Q: What surface does this minibinder cover on its target, a bacterial GIY-YIG domain-containing protein?

Target: MRCFLYILKSLKDQEYYIGIAEDVEKRLKQHNAGKTFSTRSRRPFLLIYEEEHPTREAARKREMFLKSYAGVKEKRKIVNRIKNIGL

Starting binder: MSEKERMIIEMLRRAGINVKEIRRVGRDTYDVTTASGKSLRVIAEDYPRERVEGASAEDPLFNLAIRAIPKPQ

Backbone model:
């Protein structure tokens, strides 16, 4: 069952949120609708990145990596693409 | 320029993306040229506010997603 890793940018605090979902569009709507308690106060969100993985387990490993110190360079590379486009 | 396009530009500005030109290319699909000349495609999918739990008047009228990130030239 395919699963996506996605990254949101909060327009309220300018920080990022990393998550996984089988349906990223539905998950974005849930975040912006205030249905996810942990992100409710940080709305609205912009979806800036998604990548497909063959399983939820694979997406979770990617998520854990990007949230870890070992993954900080890769996370920065991903988010810097959007920053550079905006310049 | 439509009101929806003005709202898309404002949301992108809040994300640090300065829009030079925006053009609708589908029902919810827009091609955006940034001030530096970079291109991106955005989807701005509308939804009714009355269906959004806990929504305020300040919430966006649509969900905004960047679908295509241009490759560096």
């Amino acid at each position: 069952m395919r699963c996506f890793l996605y990254i949101l940018k909060s327009l309220k605090d300018q920080e990022y949120y990393i998550g996984i979902a089988e349906d990223v569009e539905k998950r974005l709507k849930q975040h912006n609708a205030g249905k996810t308690f942990s992100t409710r106060s940080r709305r609205p969100f912009l979806l800036i990145y998604e990548e497909e993985h063959p399983t939820r387990e694979a997406a979770r490993k990617r998520e854990m990596f990007l949230k870890s110190y070992a993954g900080v360079k890769e996370k920065r590379k991903i988010v810097n693409r959007i920053k550079n486009i905006g310049l | 320029m439509s009101e929806k396009e003005r709202m898309i530009i404002e949301m992108l500005r809040r994300a640090g993306i300065n829009v030079k030109e925006i053009r609708r290319v589908g029902r919810d699909t827009y091609d955006v040229t940034t001030a530096s000349g970079k291109s991106l495609r955005v989807i701005a999918e509308d939804y009714p506010r009355e269906r959004v739990e806990g929504a305020s008047a300040e919430d966006p009228l649509f969900n905004l997603a960047i679908r295509a990130i241009p490759k560096p030239q």

A: It covers the target's strand around L46 and L47, the helix bearing K29, the loop containing R43, and the tail around I85. All structures and effects here are predictions, with no measurements behind them.

Q: Binder A68, in strand 4, makes no steady contact. Is A68L bad news for binding?

A: No, predicted binding rises sharply, and this becomes the parent. Leucine meets target I48 and forms a backbone hydrogen bond with target L47, probably extending the strand pairing while burying hydrophobic surface.

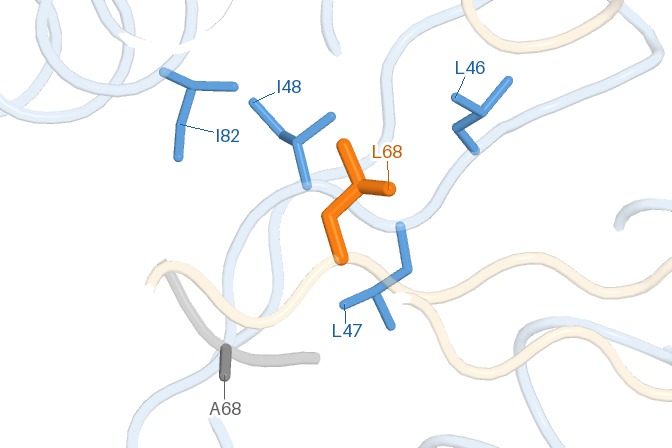
A68L near target L47 and I48, with the old side chain gray, the new orange and target residues blue. Here and below, any dashes link polar atoms that lie close in one sampled model; the text counts only contacts that most of the models share.

Q: Binder loop residue N18 shares a backbone hydrogen bond with target G86. Does N18Y/L68E, which also replaces that leucine, favour binding?

A: The predictions disfavour it. The pose shifts, tyrosine touches target L87, and glutamate pairs with target R81. Losing the leucine's contacts may be responsible, but neither mutation is isolated.

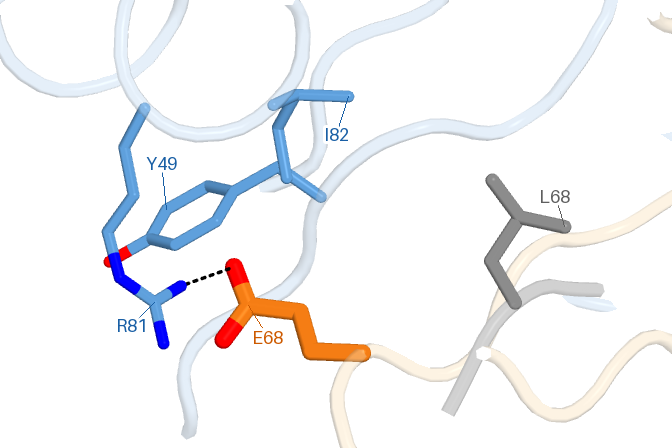
L68E near target Y49, R81 and I82.

Q: Binder T34, in strand 2, touches target I85 and G86 and hydrogen-bonds to the I85 backbone. Does T34S leave affinity intact?

A: No, predicted affinity drops. Serine keeps that bond, but binder N18 and S36 lose backbone bonds to the target's tail. A hydroxyl without threonine's methyl may suit this hydrophobic spot poorly.

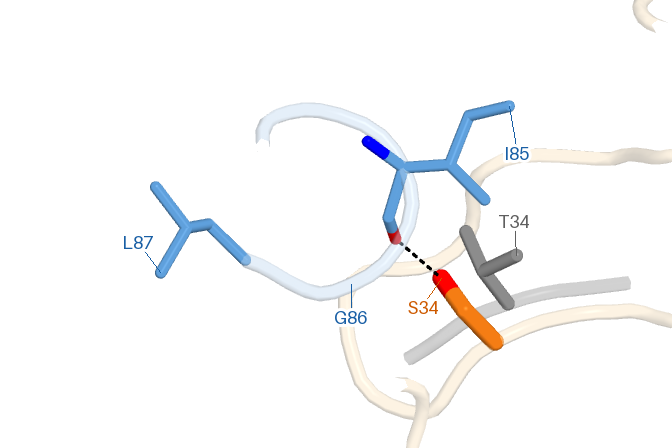
T34S beside target I85, G86 and L87.

Q: Binder loop residue Y47 rests against target K29. I need something at least as good as the parent. Does Y47I clear that bar?

A: Yes, it is predicted to surpass it and is kept. Isoleucine still meets K29, perhaps fitting its hydrocarbon stem better, and binder E53 gains a salt bridge to target K35.

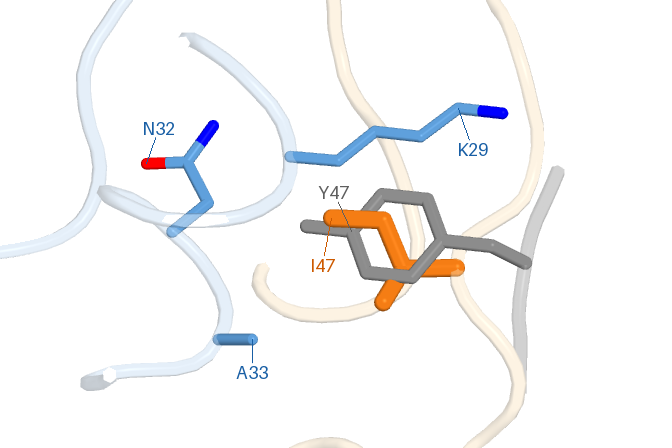
Y47I near target K29, N32 and A33.

Q: Binder T34 still lies against target I85 and G86. Does T34W change the binder's hold?

A: Yes, its modelled hold is far weaker. Tryptophan retains those contacts, but binder N18 and S36 lose hydrogen bonds to target G86 and L87. The large ring probably crowds the tail.

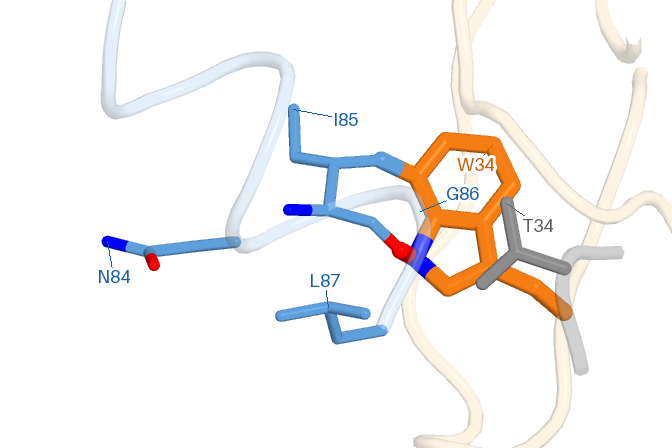
T34W beside target N84 through L87.

Q: Binder I47 touches target K29. Frankly, is I47T bad news?

A: Yes, predicted binding suffers. Threonine makes no steady contact, suggesting it is too short and polar to cover the lysine's stem.

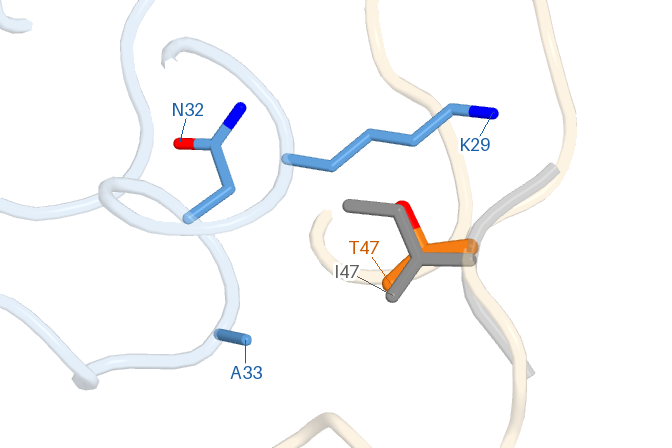
I47T near target K29, N32 and A33.

Q: Binder T34 bonds to target I85, while I66, in strand 4, touches target L46 and pairs backbones with target L47. Does T34A/I66L favour binding or disfavour it?

A: It favours predicted binding, and both mutations carry forward. Alanine only grazes I85, leucine preserves isoleucine's contacts, and binder M11 reaches target L46. Hydrophobic packing may improve, though neither mutation earns sole credit. The backbone bonds lost with T34S disappear here too, so they aren't essential.

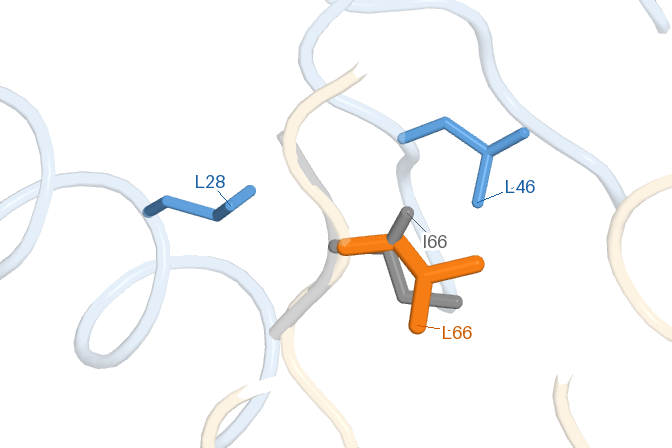
I66L beside target L28 and L46.

Q: In the binder's loop, R51 brushes target A33 and K35, and S56 hydrogen-bonds to target R43. Does affinity survive R51E/S56E?

A: Predicted affinity actually increases, making this the parent. Binder E51 makes a backbone hydrogen bond with K35, and E56 forms a salt bridge with R43. Together, the acids probably complement this positive patch.

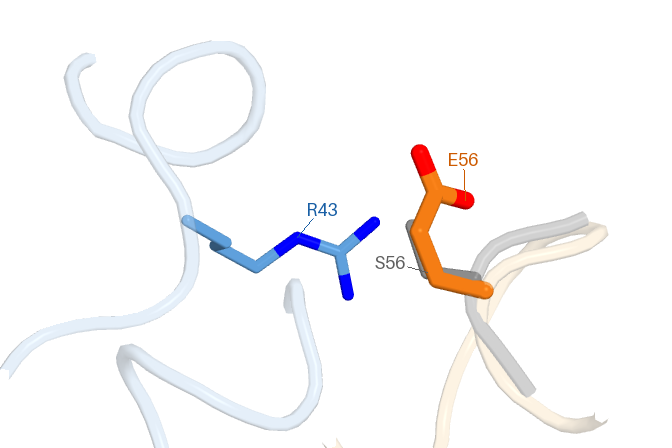
S56E beside target R43.

Q: Binder loop residue F62 lies against target R43 and P44. Does F62L at least match the parent?

A: No, it is predicted to fall short. Leucine touches both, but binder E53 and E56 lose packing against target K35 and R43. The flat ring may support this loop better.

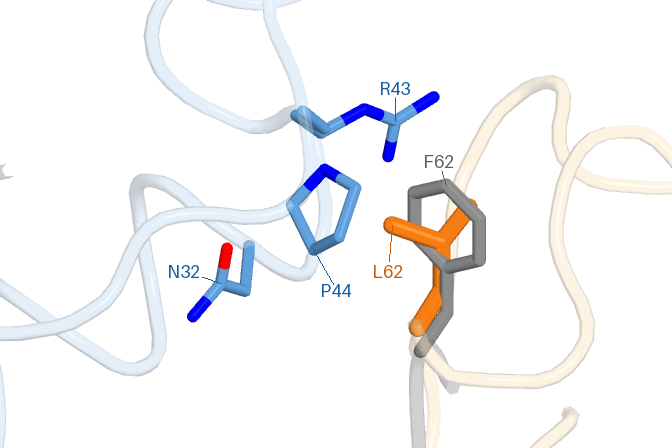
F62L near target N32, R43 and P44.

Q: Binder loop residue S36 hydrogen-bonds to target I85's backbone, and D46, in strand 3, grazes target K29. Does S36L/D46Q hold on any differently?

A: Yes, its predicted grip weakens. Leucine touches target L87, and glutamine finds no steady partner. Losing serine's hydrogen bond is a plausible cause, although this step cannot separate the mutations.

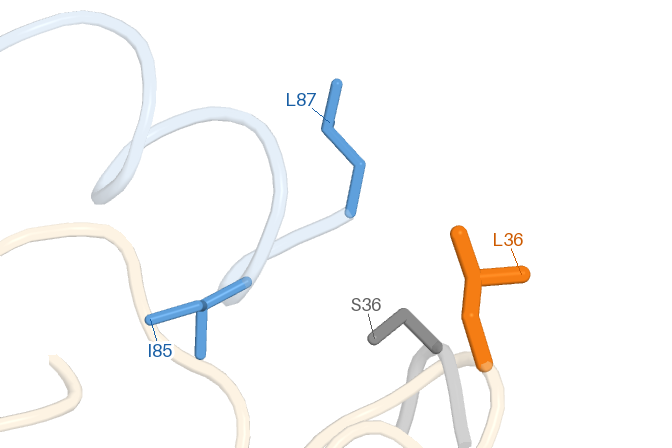
S36L near target I85 and L87.

Q: Binder loop residue E53 has salt bridges to target K35 and R40, plus backbone bonds with target A33 and R43. Is E53Q bad news?

A: No, the prediction is neutral, and the parent stays. Glutamine loses the salt bridges but keeps the backbone bonds, suggesting this charge adds little.

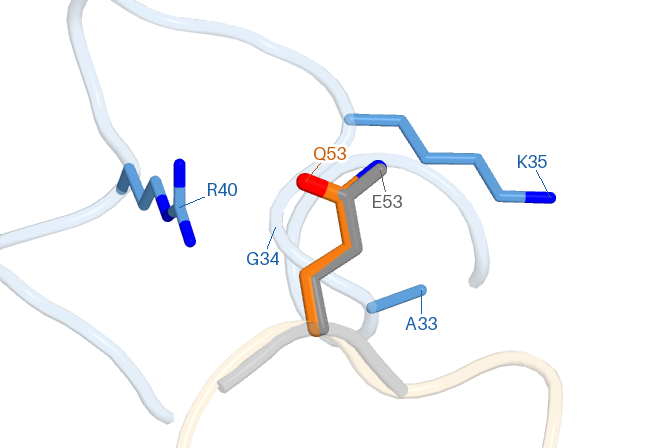
E53Q near target A33, K35 and R40.

Q: Binder E51 has that backbone bond with target K35. Does E51Y favour binding or disfavour it?

A: Neither, the predictions suggest, so it isn't kept. Tyrosine retains the bond and adds contact with target A33 and K35, perhaps too exposed to help.

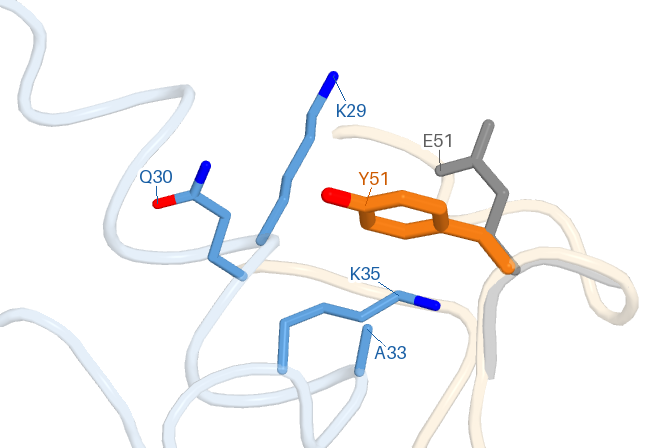
E51Y near target A33 and K35.

Q: Binder A15, in helix 1, has a backbone hydrogen bond to target K9, and F62 covers target R43 and P44. Does A15V/F62Q leave affinity intact?

A: No, computed affinity drops. Valine meets target K9, L46 and I82, glutamine keeps the ring's partners, and binder M11 loses target L46. Either crowding by valine or loss of the ring could explain it.

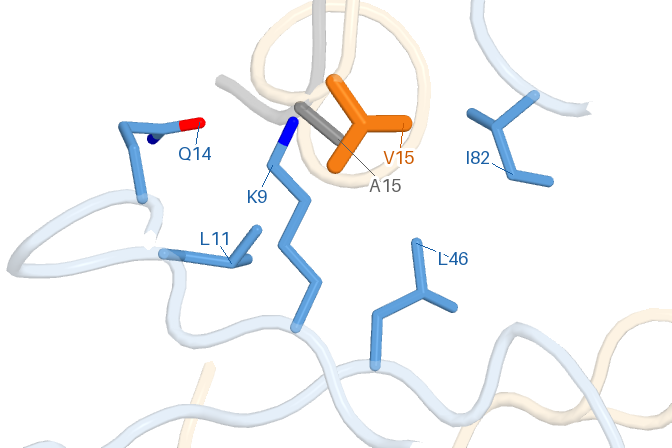
A15V near target K9, L46 and I82.

Q: Binder P70, in strand 4, contacts target I82 and I85. Is P70I at least as good as the parent?

A: Yes, it is predicted to match the parent, which stays. Isoleucine also reaches target R81, but binder A34 and L40 lose target I85, possibly cancelling the gain.

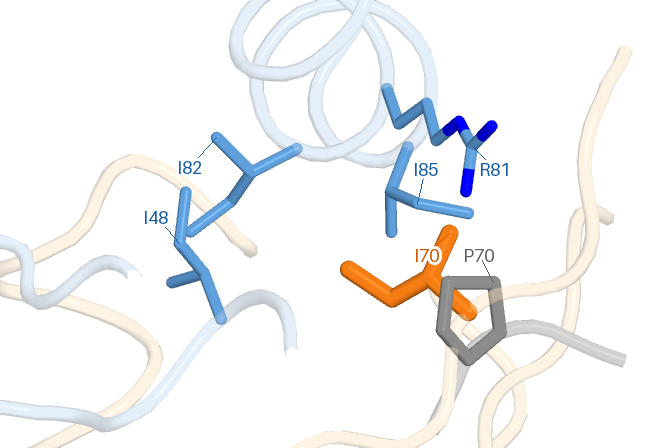
P70I near target R81, I82 and I85.

Q: Binder loop residue A35 has no lasting contact. Does A35E alter the hold?

A: Not really; the modelled hold is about the same, and alanine stays. Glutamate also lacks a partner and probably faces solvent.

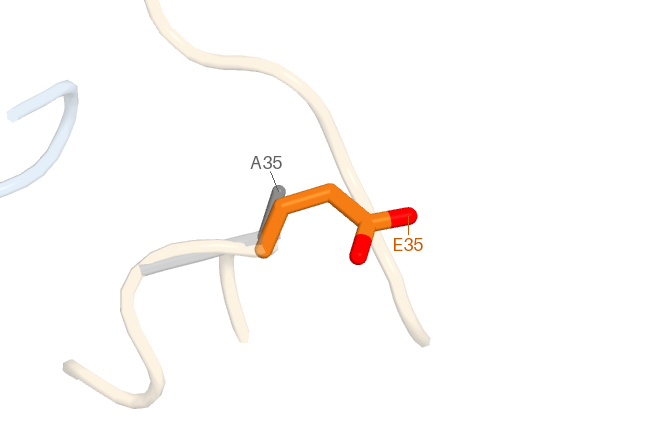
A35E, with no target residue close enough to draw.

Q: Binder D46 skims target K29, while binder L66 touches target L46 and pairs with target L47. Is D46L/L66A bad news?

A: No, predicted binding is about level, and the parent stands. The new leucine makes no steady contact. Alanine loses target L46 but keeps the backbone bond, which may matter more, though the mutations could offset each other.

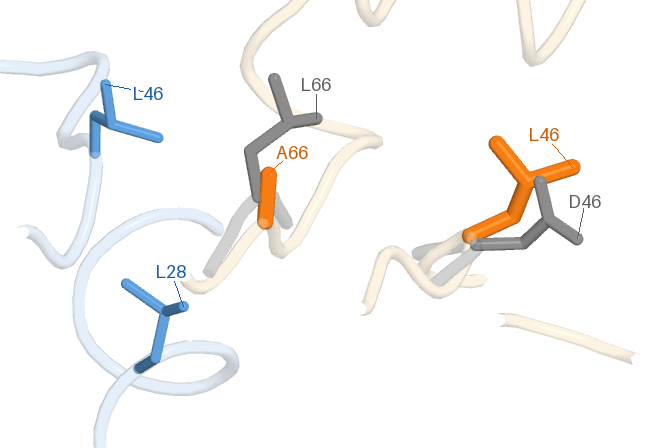
L66A and D46L, with target L28 and L46.

Q: Which design ranks best overall?

A: The one carrying T34A/Y47I/R51E/S56E/I66L/A68L, predicted to bind far better than the start.

Its sequence: MSEKERMIIEMLRRAGINVKEIRRVGRDTYDVTAASGKSLRVIAEDIPREEVEGAEAEDPLFNLALRLIPKPQ

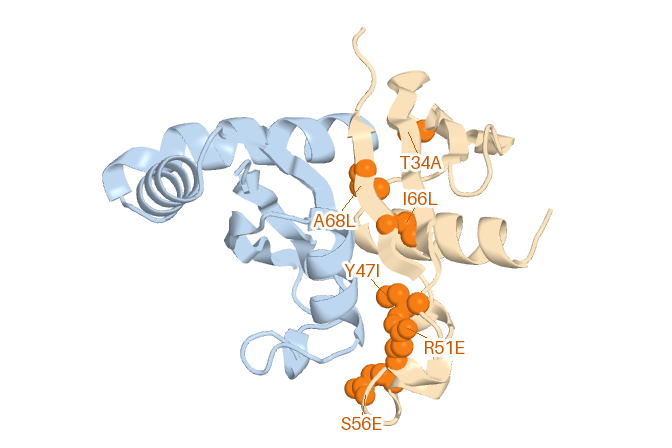
The whole complex, with the target pale blue, the binder pale orange and side chains differing from the start as orange spheres.

Q: What does this target want from a binder?

A: The predictions favour a strand pairing with target L47 through binder positions 66 and 68, with leucine at 68 against target I48 as the clearest gain. They also favour isoleucine at binder 47 against target K29, and glutamates at 51 and 56, taken together, near target K35 and R43. Phenylalanine at binder 62 and serine at 36 seem worth keeping, while 34 suits threonine, or alanine alongside L66.

On the binder, they argue against tryptophan or serine at 34, threonine at 47, leucine at 62 and probably glutamate at 68. Positions 35, 51, 53 and 70 tolerate the single mutations tried, so extra contacts alone don't promise stronger predicted binding.